# Designing a minibinder against a VOC domain-containing protein

The target was a VOC domain-containing protein.

Target sequence: MSNPACLISAVTYRDPKAALAWLEAAFGFELVFLIEGEDASVAHAEMSHGASRVMIGGEWSPAHASPASIGGKTTQTIHIYIEGDVDAHCQTAAAAGAEIVEPPATQFYGARTYRCRDLEGHLWTVSADVETVSVEEMEKRSGLKITVAKG

Starting binder sequence: GGNEMTEKEWTFTVLLPTLLGMQAEIKKIGAKNPSVAKAIDKAIVKLKVEVPKLRRERKRRAAQ

Predicted complex (target, then binder):
Amino acid sequence: MSNPACLISAVTYRDPKAALAWLEAAFGFELVFLIEGEDASVAHAEMSHGASRVMIGGEWSPAHASPASIGGKTTQTIHIYIEGDVDAHCQTAAAAGAEIVEPPATQFYGARTYRCRDLEGHLWTVSADVETVSVEEMEKRSGLKITVAKG
Amino acid sequence: GGNEMTEKEWTFTVLLPTLLGMQAEIKKIGAKNPSVAKAIDKAIVKLKVEVPKLRRERKRRAAQ
């Protein structure tokens, strides 16, 4: 009965073929499935990161636009959790051409994070846990009131 | 276990309704790229055969 995932983002690119190559080089995503038209255009693709998936496609309808086509705006940020070294990951992404918006830093909640824009302006946040921090300690560090929903 | 979906079966099971949705919308608004529309149509035909095959393979493994 269990499925690997219940929620999958579909990310729209003006040039989804270049995006597939970039996501592999920058983030280490792996191609799972690619559907191409006879003109070599990408009709639909899926990539994996561990157990997670992301769908990659072009601007195939008026409702599907890349940030590159709408003045750099996006309506979402995609969060990537990794097991490895966030700083090294950031160096690889930057070498592939990512725009580093927030360089690696350890957050009050115990994750080391960086944030970047990809080749078309989609926002990505990359994180790894580096410290276990209690809710009480998070409140002390941040000055925020933190309510945890029963999980 | 042999009763769980493989990653391939799960991928294709999710993909078929995704492509059907795209196909339906393209019929309403027209294809911006005819090659993309044709590729979606062909993939749907293949998936309608492949998904049941993978489902039968899983059931055979679960029976062992």
């Amino acid at each position: 009965m269990s499925n690997p995932a219940c929620l999958i983002s579909a990310v729209t690119y003006r040039d989804p073929k270049a995006a597939l190559a970039w996501l592999e080089a920058a983030f280490g995503f792996e191609l799972v499935f690619l559907i191409e038209g006879e003109d070599a255009s990408v009709a639909h693709a899926e990539m994996s990161h561990g157990a997670s998936r992301v769908m990659i496609g072009g601007e195939w309808s008026p409702a599907h636009a890349s940030p590159a086509s709408i003045g750099g705006k996006t309506t979402q940020t995609i969060h990537i959790y990794i097991e490895g070294d966030v700083d090294a990951h950031c160096q690889t992404a930057a070498a592939a051409g990512a725009e580093i918006v927030e360089p690696p830093a350890t957050q009050f909640y115990g994750a080391r994070t960086y944030r970047c824009r990809d080749l078309e302006g989609h926002l990505w946040t990359v994180s790894a846990d580096v410290e276990t921090v209690s809710v009480e300690e998070m409140e002390k560090r941040s000055g925020l009131k933190i309510t945890v929903a029963k999980g | 276990g042999g009763n769980e979906m493989t990653e391939k079966e799960w991928t294709f099971t999710v993909l078929l309704p995704t492509l059907l949705g795209m196909q339906a919308e393209i019929k309403k608004i027209g294809a911006k790229n005819p090659s993309v529309a044709k590729a979606i149509d062909k993939a749907i035909v293949k998936l309608k055969v492949e998904v049941p095959k993978l489902r039968r393979e899983r059931k055979r493994r679960a029976a062992q």

All structures and binding outcomes described here were computed rather than measured.

## The binder's connecting loop and second helix

The first variant, K32R/S35Q/A39F, had much weaker predicted binding than the starting design. In the binder's loop, Lys32 had grazed target Glu59 and Trp60. In its second helix, Ser35 had rested against target Gly37 and Asp39, and Ala39 had lightly touched target Ile35 through Gly37 and Ala43. Larger side chains may have crowded this edge, but the variant could not be placed reliably on the target, and no single mutation could be blamed.

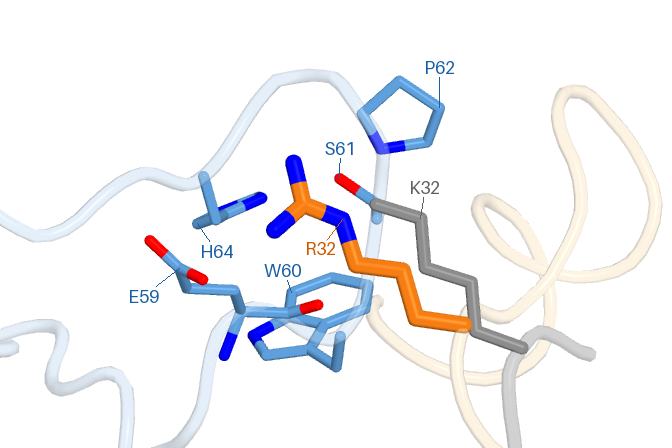
K32R near target Glu59, Trp60 and Ser61, with the old side chain in gray, the new one in orange and target residues in blue. The close-ups each come from a single predicted structure, whose polar contacts are dashed; the discussion ignores those that don't recur across predictions.

## The middle of the first helix

L15F/K32A also reduced predicted binding sharply. Binder Leu15 had nestled among target Phe33, Ile35 and His44, all on strands. Phenylalanine is hydrophobic like leucine, but its rigid ring may have fitted poorly. The modelled complex was too uncertain to separate that possibility from the loss of binder Lys32.

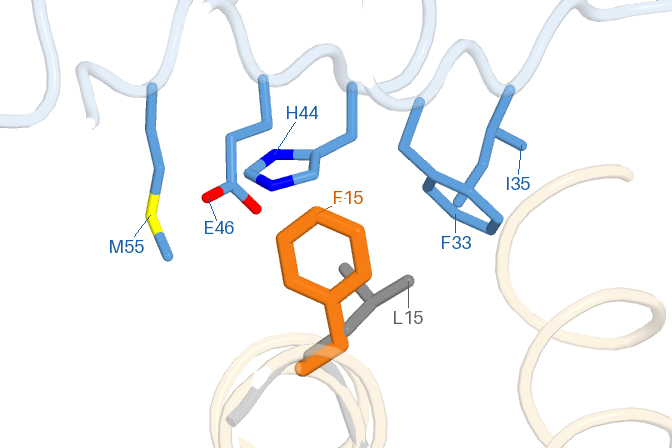
L15F beside target Phe33, Ile35 and His44.

With L15N alone, predicted binding was far weaker than at the start, and no dependable binding arrangement emerged. Asparagine is close to leucine in size but polar, so it probably gave up hydrophobic contact without enough compensation in this sequence.

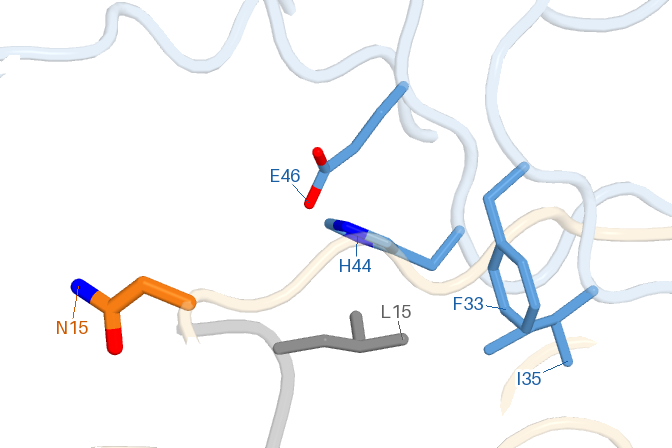
L15N, laid onto the earlier design's pose, near target Phe33, Ile35, His44 and Glu46.

M5Q/W10R/L15Y was expected to reduce affinity greatly. Binder Met5 had made no consistent contact, whereas Trp10 had lain against target Asn3 and Pro4. The variant exchanged that aromatic surface for a charge and put a bulky ring at position 15. Either could have hurt, but its placement was unreliable. The starting design remained the best design so far.

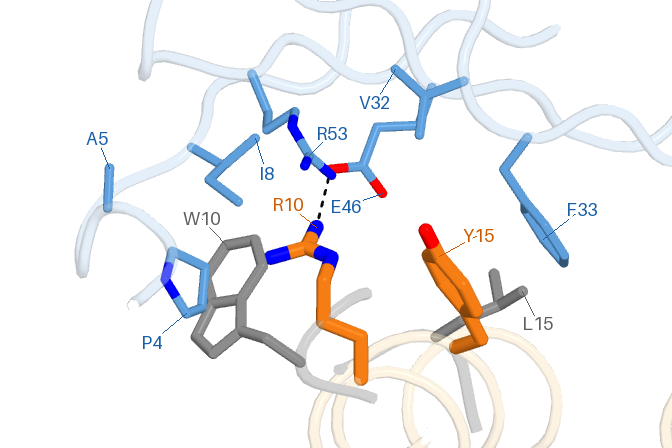
L15Y and W10R with target Pro4, Ile8, Phe33, Glu46 and Arg53.

E4D/L15N/T18Y greatly improved predicted binding and became the best design so far. Binder Thr18 had contacted target Met55, while the longer Tyr18 reached target Ala10 and His44 as well. Binder Asn15 stayed against target Phe33 and formed hydrogen bonds to target His44 and Glu46. Position 4 only brushed the target's N terminus, before and after. Elsewhere, binder Ile40 and Leu47 gained contacts with target Ala43 and Phe33, respectively, and binder Asn33 lost a hydrogen bond to target Ser41. Since L15N had been harmful alone, its effect apparently depended on its companions.

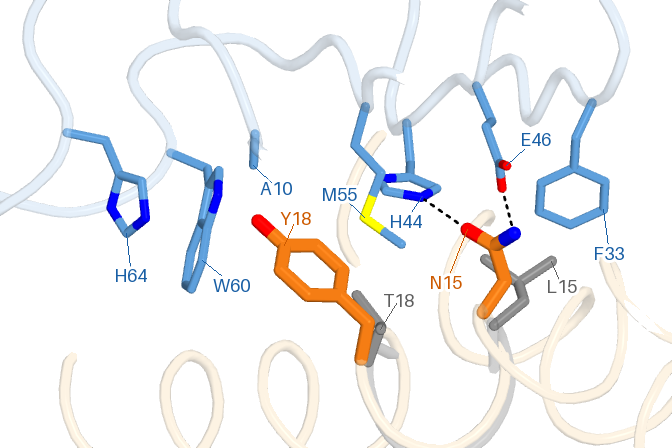
L15N and T18Y among target Ala10, Phe33, His44, Glu46 and Met55.

Y18T, made in this new design, weakened predicted binding severely and left the binder without a trustworthy pose. This reversion isolated the tyrosine: binder Asp4 and Asn15 were not sufficient without it. Plausibly, a ring spanning target Ala10, His44 and Met55 held the helix where the asparagine could meet its hydrogen-bond partners. Tyr18 was kept.

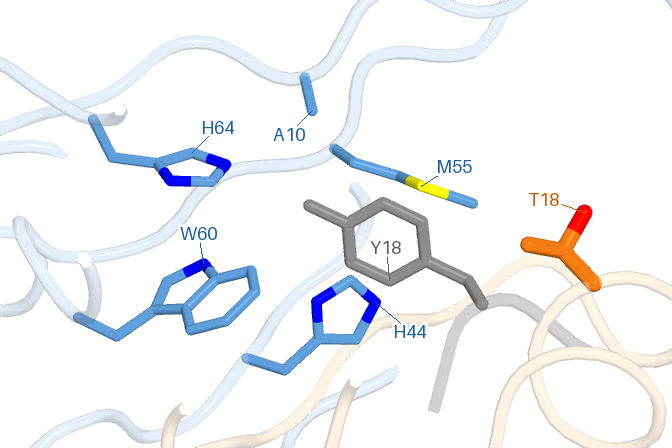
Y18T, laid onto the earlier design's pose, near target Ala10, His44 and Met55.

## The first helix near target Arg53, Phe33 and Glu46

Predicted binding was reduced by E7W/V14F/L19M. Binder Glu7 had formed a salt bridge with target Arg53, which Trp7 replaced with an uncharged contact. Binder Val14 had touched target Ile8, but Phe14 found no steady partner despite its size. Met19 preserved leucine's contacts with target Ile35 and His44. Binder Tyr18 and Ile40 also lost touch with target Ala10 and Ala43, respectively, and a new salt bridge from binder Lys42 to target Glu38 evidently did not compensate.

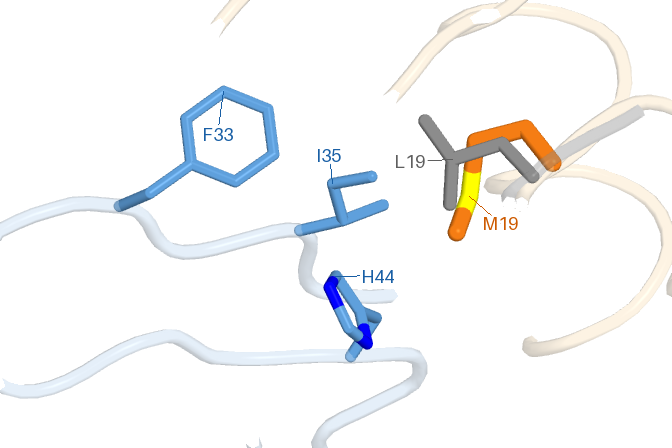
L19M beside target Phe33, Ile35 and His44.

E7D left predicted binding essentially unchanged and was not adopted. Aspartate has glutamate's charge on a shorter side chain, and the salt bridge to target Arg53 dwindled to a glancing contact. That this cost so little suggested the bridge was not a main support of the interface.

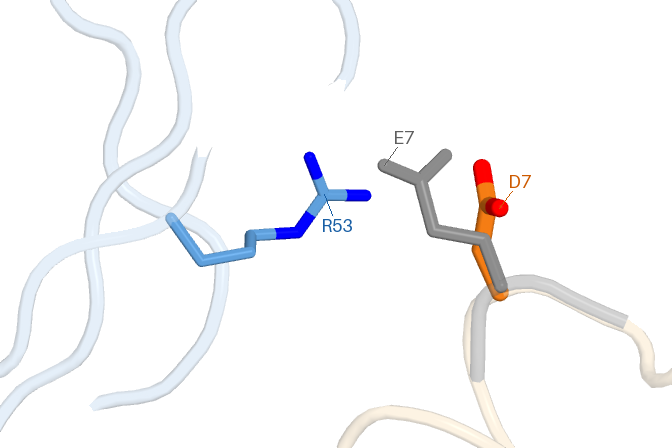
E7D next to target Arg53.

F12W gave weaker predicted binding. Both the old and new rings lay against target Phe33, and binder Trp10 gained a contact with target Cys6, so the contacts did not explain the decline. The binder retained Phe12.

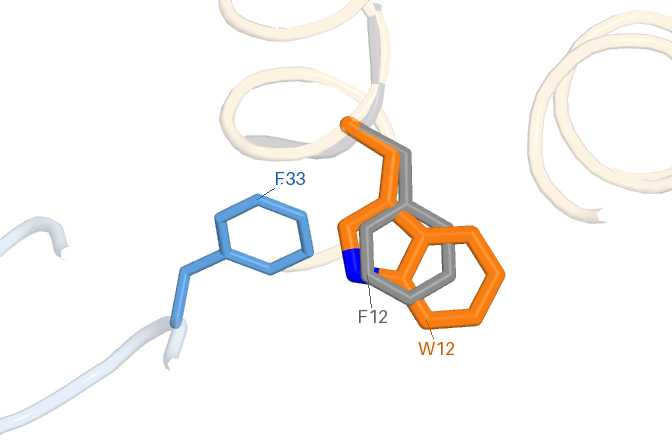
F12W next to target Phe33.

M5I/V14H was expected to enhance affinity, and both mutations were carried forward. Binder His14 kept valine's contact with target Ile8 and added packing and a hydrogen bond with target Glu46. Histidine offers a flat ring and a hydrogen-bond donor, which suits a patch where a hydrophobic residue adjoins an acid. Position 5, in the binder's N-terminal loop, showed no steady contact in this comparison. His14 was therefore the likelier contributor, although the two mutations were not tested separately.

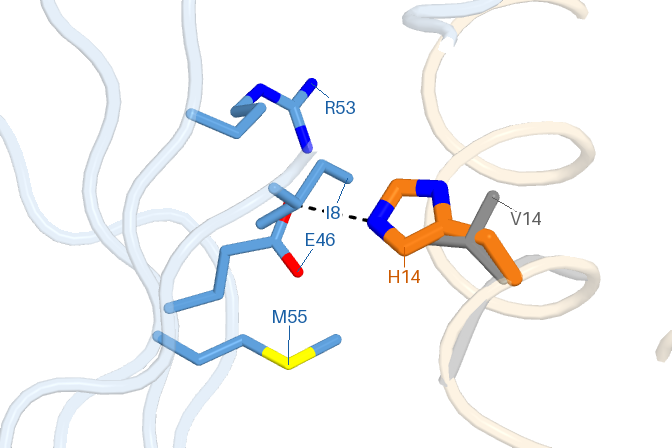
V14H among target Ile8, Glu46, Arg53 and Met55.

## Both helices along the target's strands and Ser41 loop

V36D strengthened predicted binding and joined the best design so far. Val36, in the binder's second helix, had sat against target Ala43. Aspartate held that contact and added a hydrogen bond to target Ser41, something valine's side chain cannot do. Neighbouring binder Ser35 traded its contact with target Asp39 for packing and a backbone hydrogen bond at target Glu38, while binder Asn33 lost its hydrogen bond to target Asp39. A polar side chain seemed the better match for this loop.

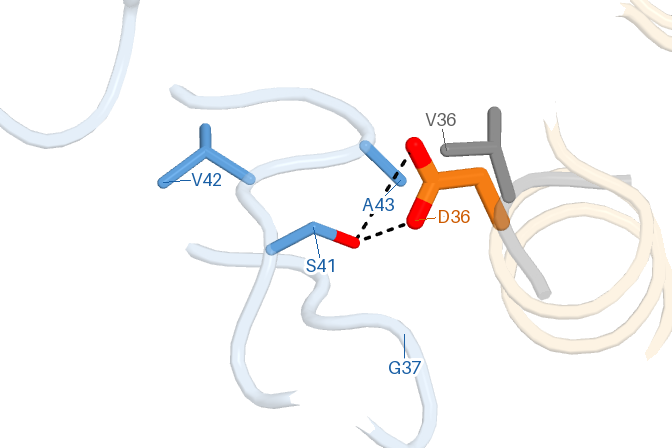
V36D beside target Gly37, Ser41, Val42 and Ala43.

For H14Y/N15Y/A43W, predicted binding was much weaker. Binder Tyr14 contacted target Met55 in place of Ile8 and Glu46. Binder Tyr15 still hydrogen-bonded to target His44 and Glu46 and spread onto Met55, and binder Trp43 touched target Phe33 as well as Ile35. Meanwhile, binder Thr11 lost its hydrogen bond to target Arg53, and binder Tyr18 and Leu19 parted from target Ala10 and His44, respectively. The three larger rings may have won their own contacts by displacing established ones.

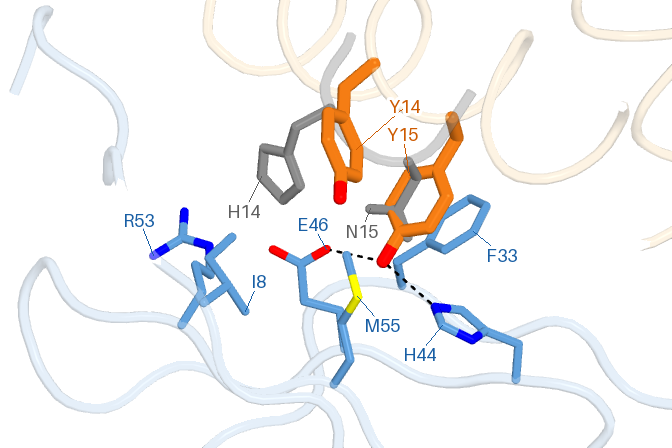
N15Y and H14Y with target Ile8, Phe33, His44, Glu46 and Met55.

G2P/N15L/D36N reduced predicted binding. Binder position 2 had no regular target partner with either residue. Restoring Leu15 kept the contact with target Phe33 but removed the hydrogen bonds to target His44 and Glu46, and binder Thr11 and Leu47 no longer met target Phe33. Binder Asn36 retained aspartate's partners and added hydrogen bonds to the backbone of target Gly37 and Val42. The lost bonds at position 15 offered a plausible explanation, though this combination could not establish it.

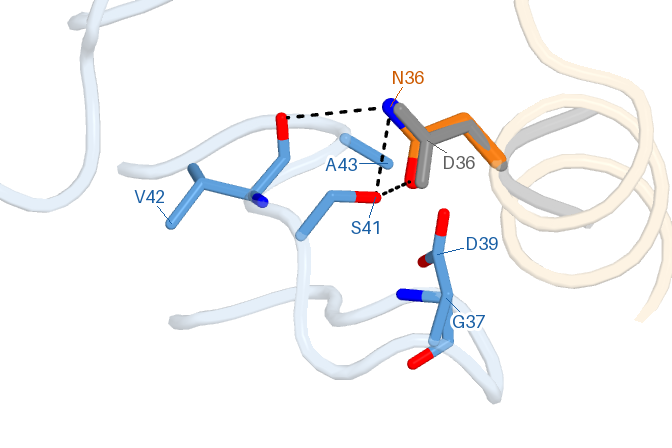
D36N near target Gly37, Asp39, Ser41, Val42 and Ala43.

E7D/Y18M/A39K brought a large drop in predicted affinity. Binder Asp7 lost contact with target Arg53, and binder Met18 reached target His44 and Met55 but not Ala10. Binder Lys39 leaned on target Gly37, while binder Lys32 and Ser35 lost their hydrogen bonds to the target backbone. Because E7D alone had earlier made little difference, the missing tyrosine ring, the long lysine or both were more probably responsible.

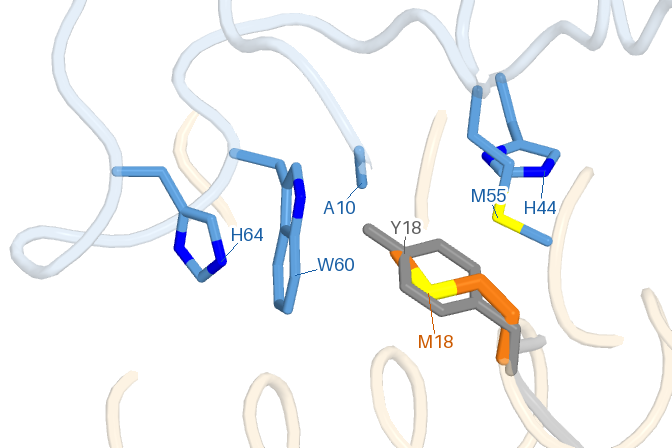
Y18M among target Ala10, His44 and Met55.

After D36E, predicted binding was about the same, so Asp36 stayed. The longer acid still hydrogen-bonded to target Ser41 and contacted target Ala43. Around it, binder Asn33 regained its hydrogen bond to target Asp39, and binder Ser35 shifted from target Glu38 to Gly37. This loop appeared able to accommodate either length.

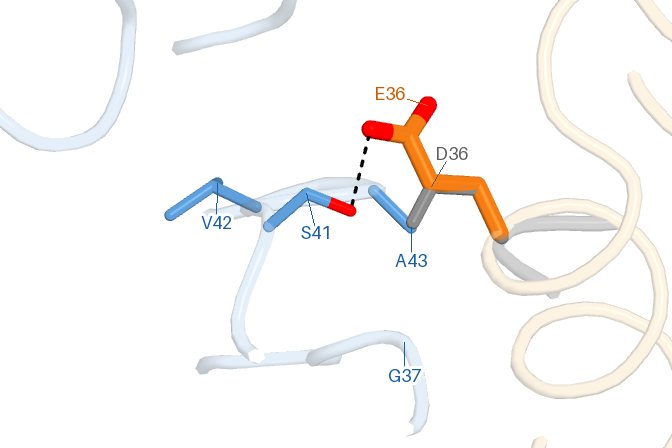
D36E beside target Gly37, Ser41, Val42 and Ala43.

## The first helix over target Ile35, His44 and Glu46

L19E/R58Y made predicted binding far weaker, with no credible arrangement of the complex. Binder Leu19 had covered target Ile35 and His44, whereas binder Arg58, far along the second helix, had made no lasting contact. Burying a charge against isoleucine is costly, which made L19E the likelier cause, though it was not isolated.

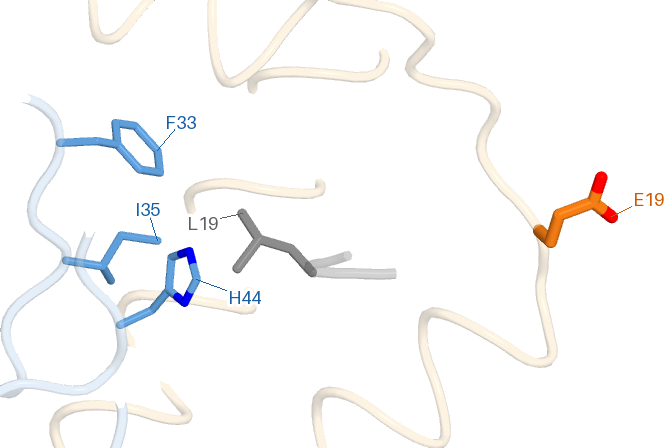
L19E, laid onto the earlier design's pose, near target Phe33, Ile35 and His44.

H14K was expected to reduce affinity. Binder Lys14 still touched target Ile8 and formed a salt bridge with target Glu46, replacing histidine's packing and hydrogen bond there. A compact ring may have fitted better than a flexible chain whose charge must shed water to pair up. Gaining a salt bridge did not guarantee a better prediction.

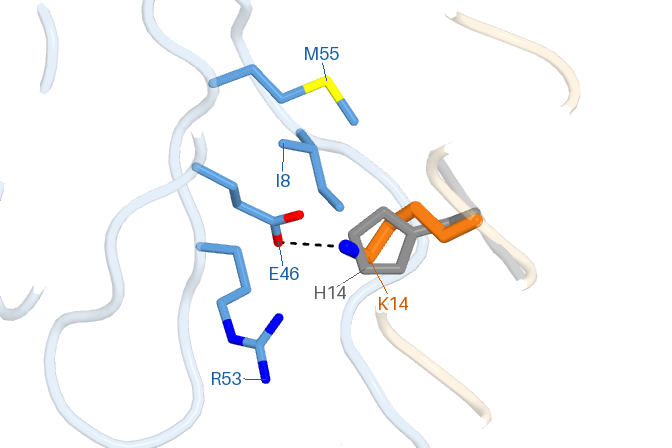
H14K among target Ile8, Glu46, Arg53 and Met55.

## The interface as a whole

The best design overall carried E4D/M5I/V14H/L15N/T18Y/V36D. Its predicted binding was far stronger than that of the starting design, and its interface was modelled with confidence.

Final binder sequence: GGNDITEKEWTFTHNLPYLLGMQAEIKKIGAKNPSDAKAIDKAIVKLKVEVPKLRRERKRRAAQ

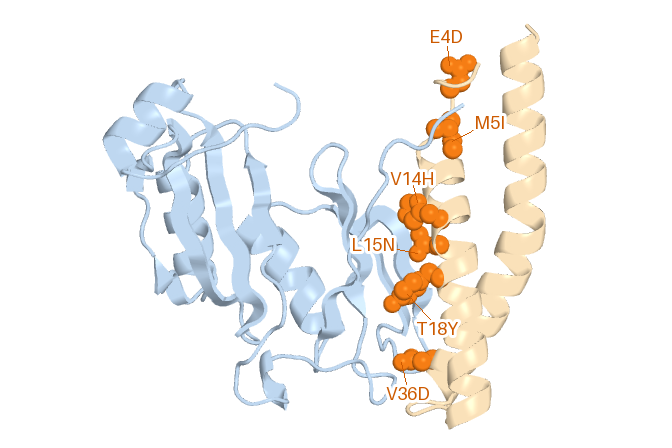
The final complex, with the target in pale blue, the binder in pale orange and side chains that differ from the start as orange spheres.

The predictions favored a first helix that combined packing with hydrogen bonds across the target's strands. The clearest requirement was binder Tyr18, lying over target Ala10, His44 and Met55. Beside it, the favored design used binder His14 and Asn15 to engage target Glu46, with the asparagine also reaching target His44; Asn15 fared well only alongside Tyr18. Binder Phe12 was preferred to tryptophan against target Phe33, and hydrophobic Leu19 appeared to suit target Ile35. On the second helix, position 36 did well with either aspartate or glutamate bonding to target Ser41. Binder Thr11 against target Arg53, and binder Met22, Glu25 and Ile26 against target Trp60, also belonged to the interface but were never varied.

The predictions argued against removing the ring at binder position 18 or placing lysine at 14. Less directly, because the mutations came in combinations, they disfavored a negative charge at 19, phenylalanine or tyrosine at 14 or 15, and bulky replacements for the binder's alanines at 39 and 43.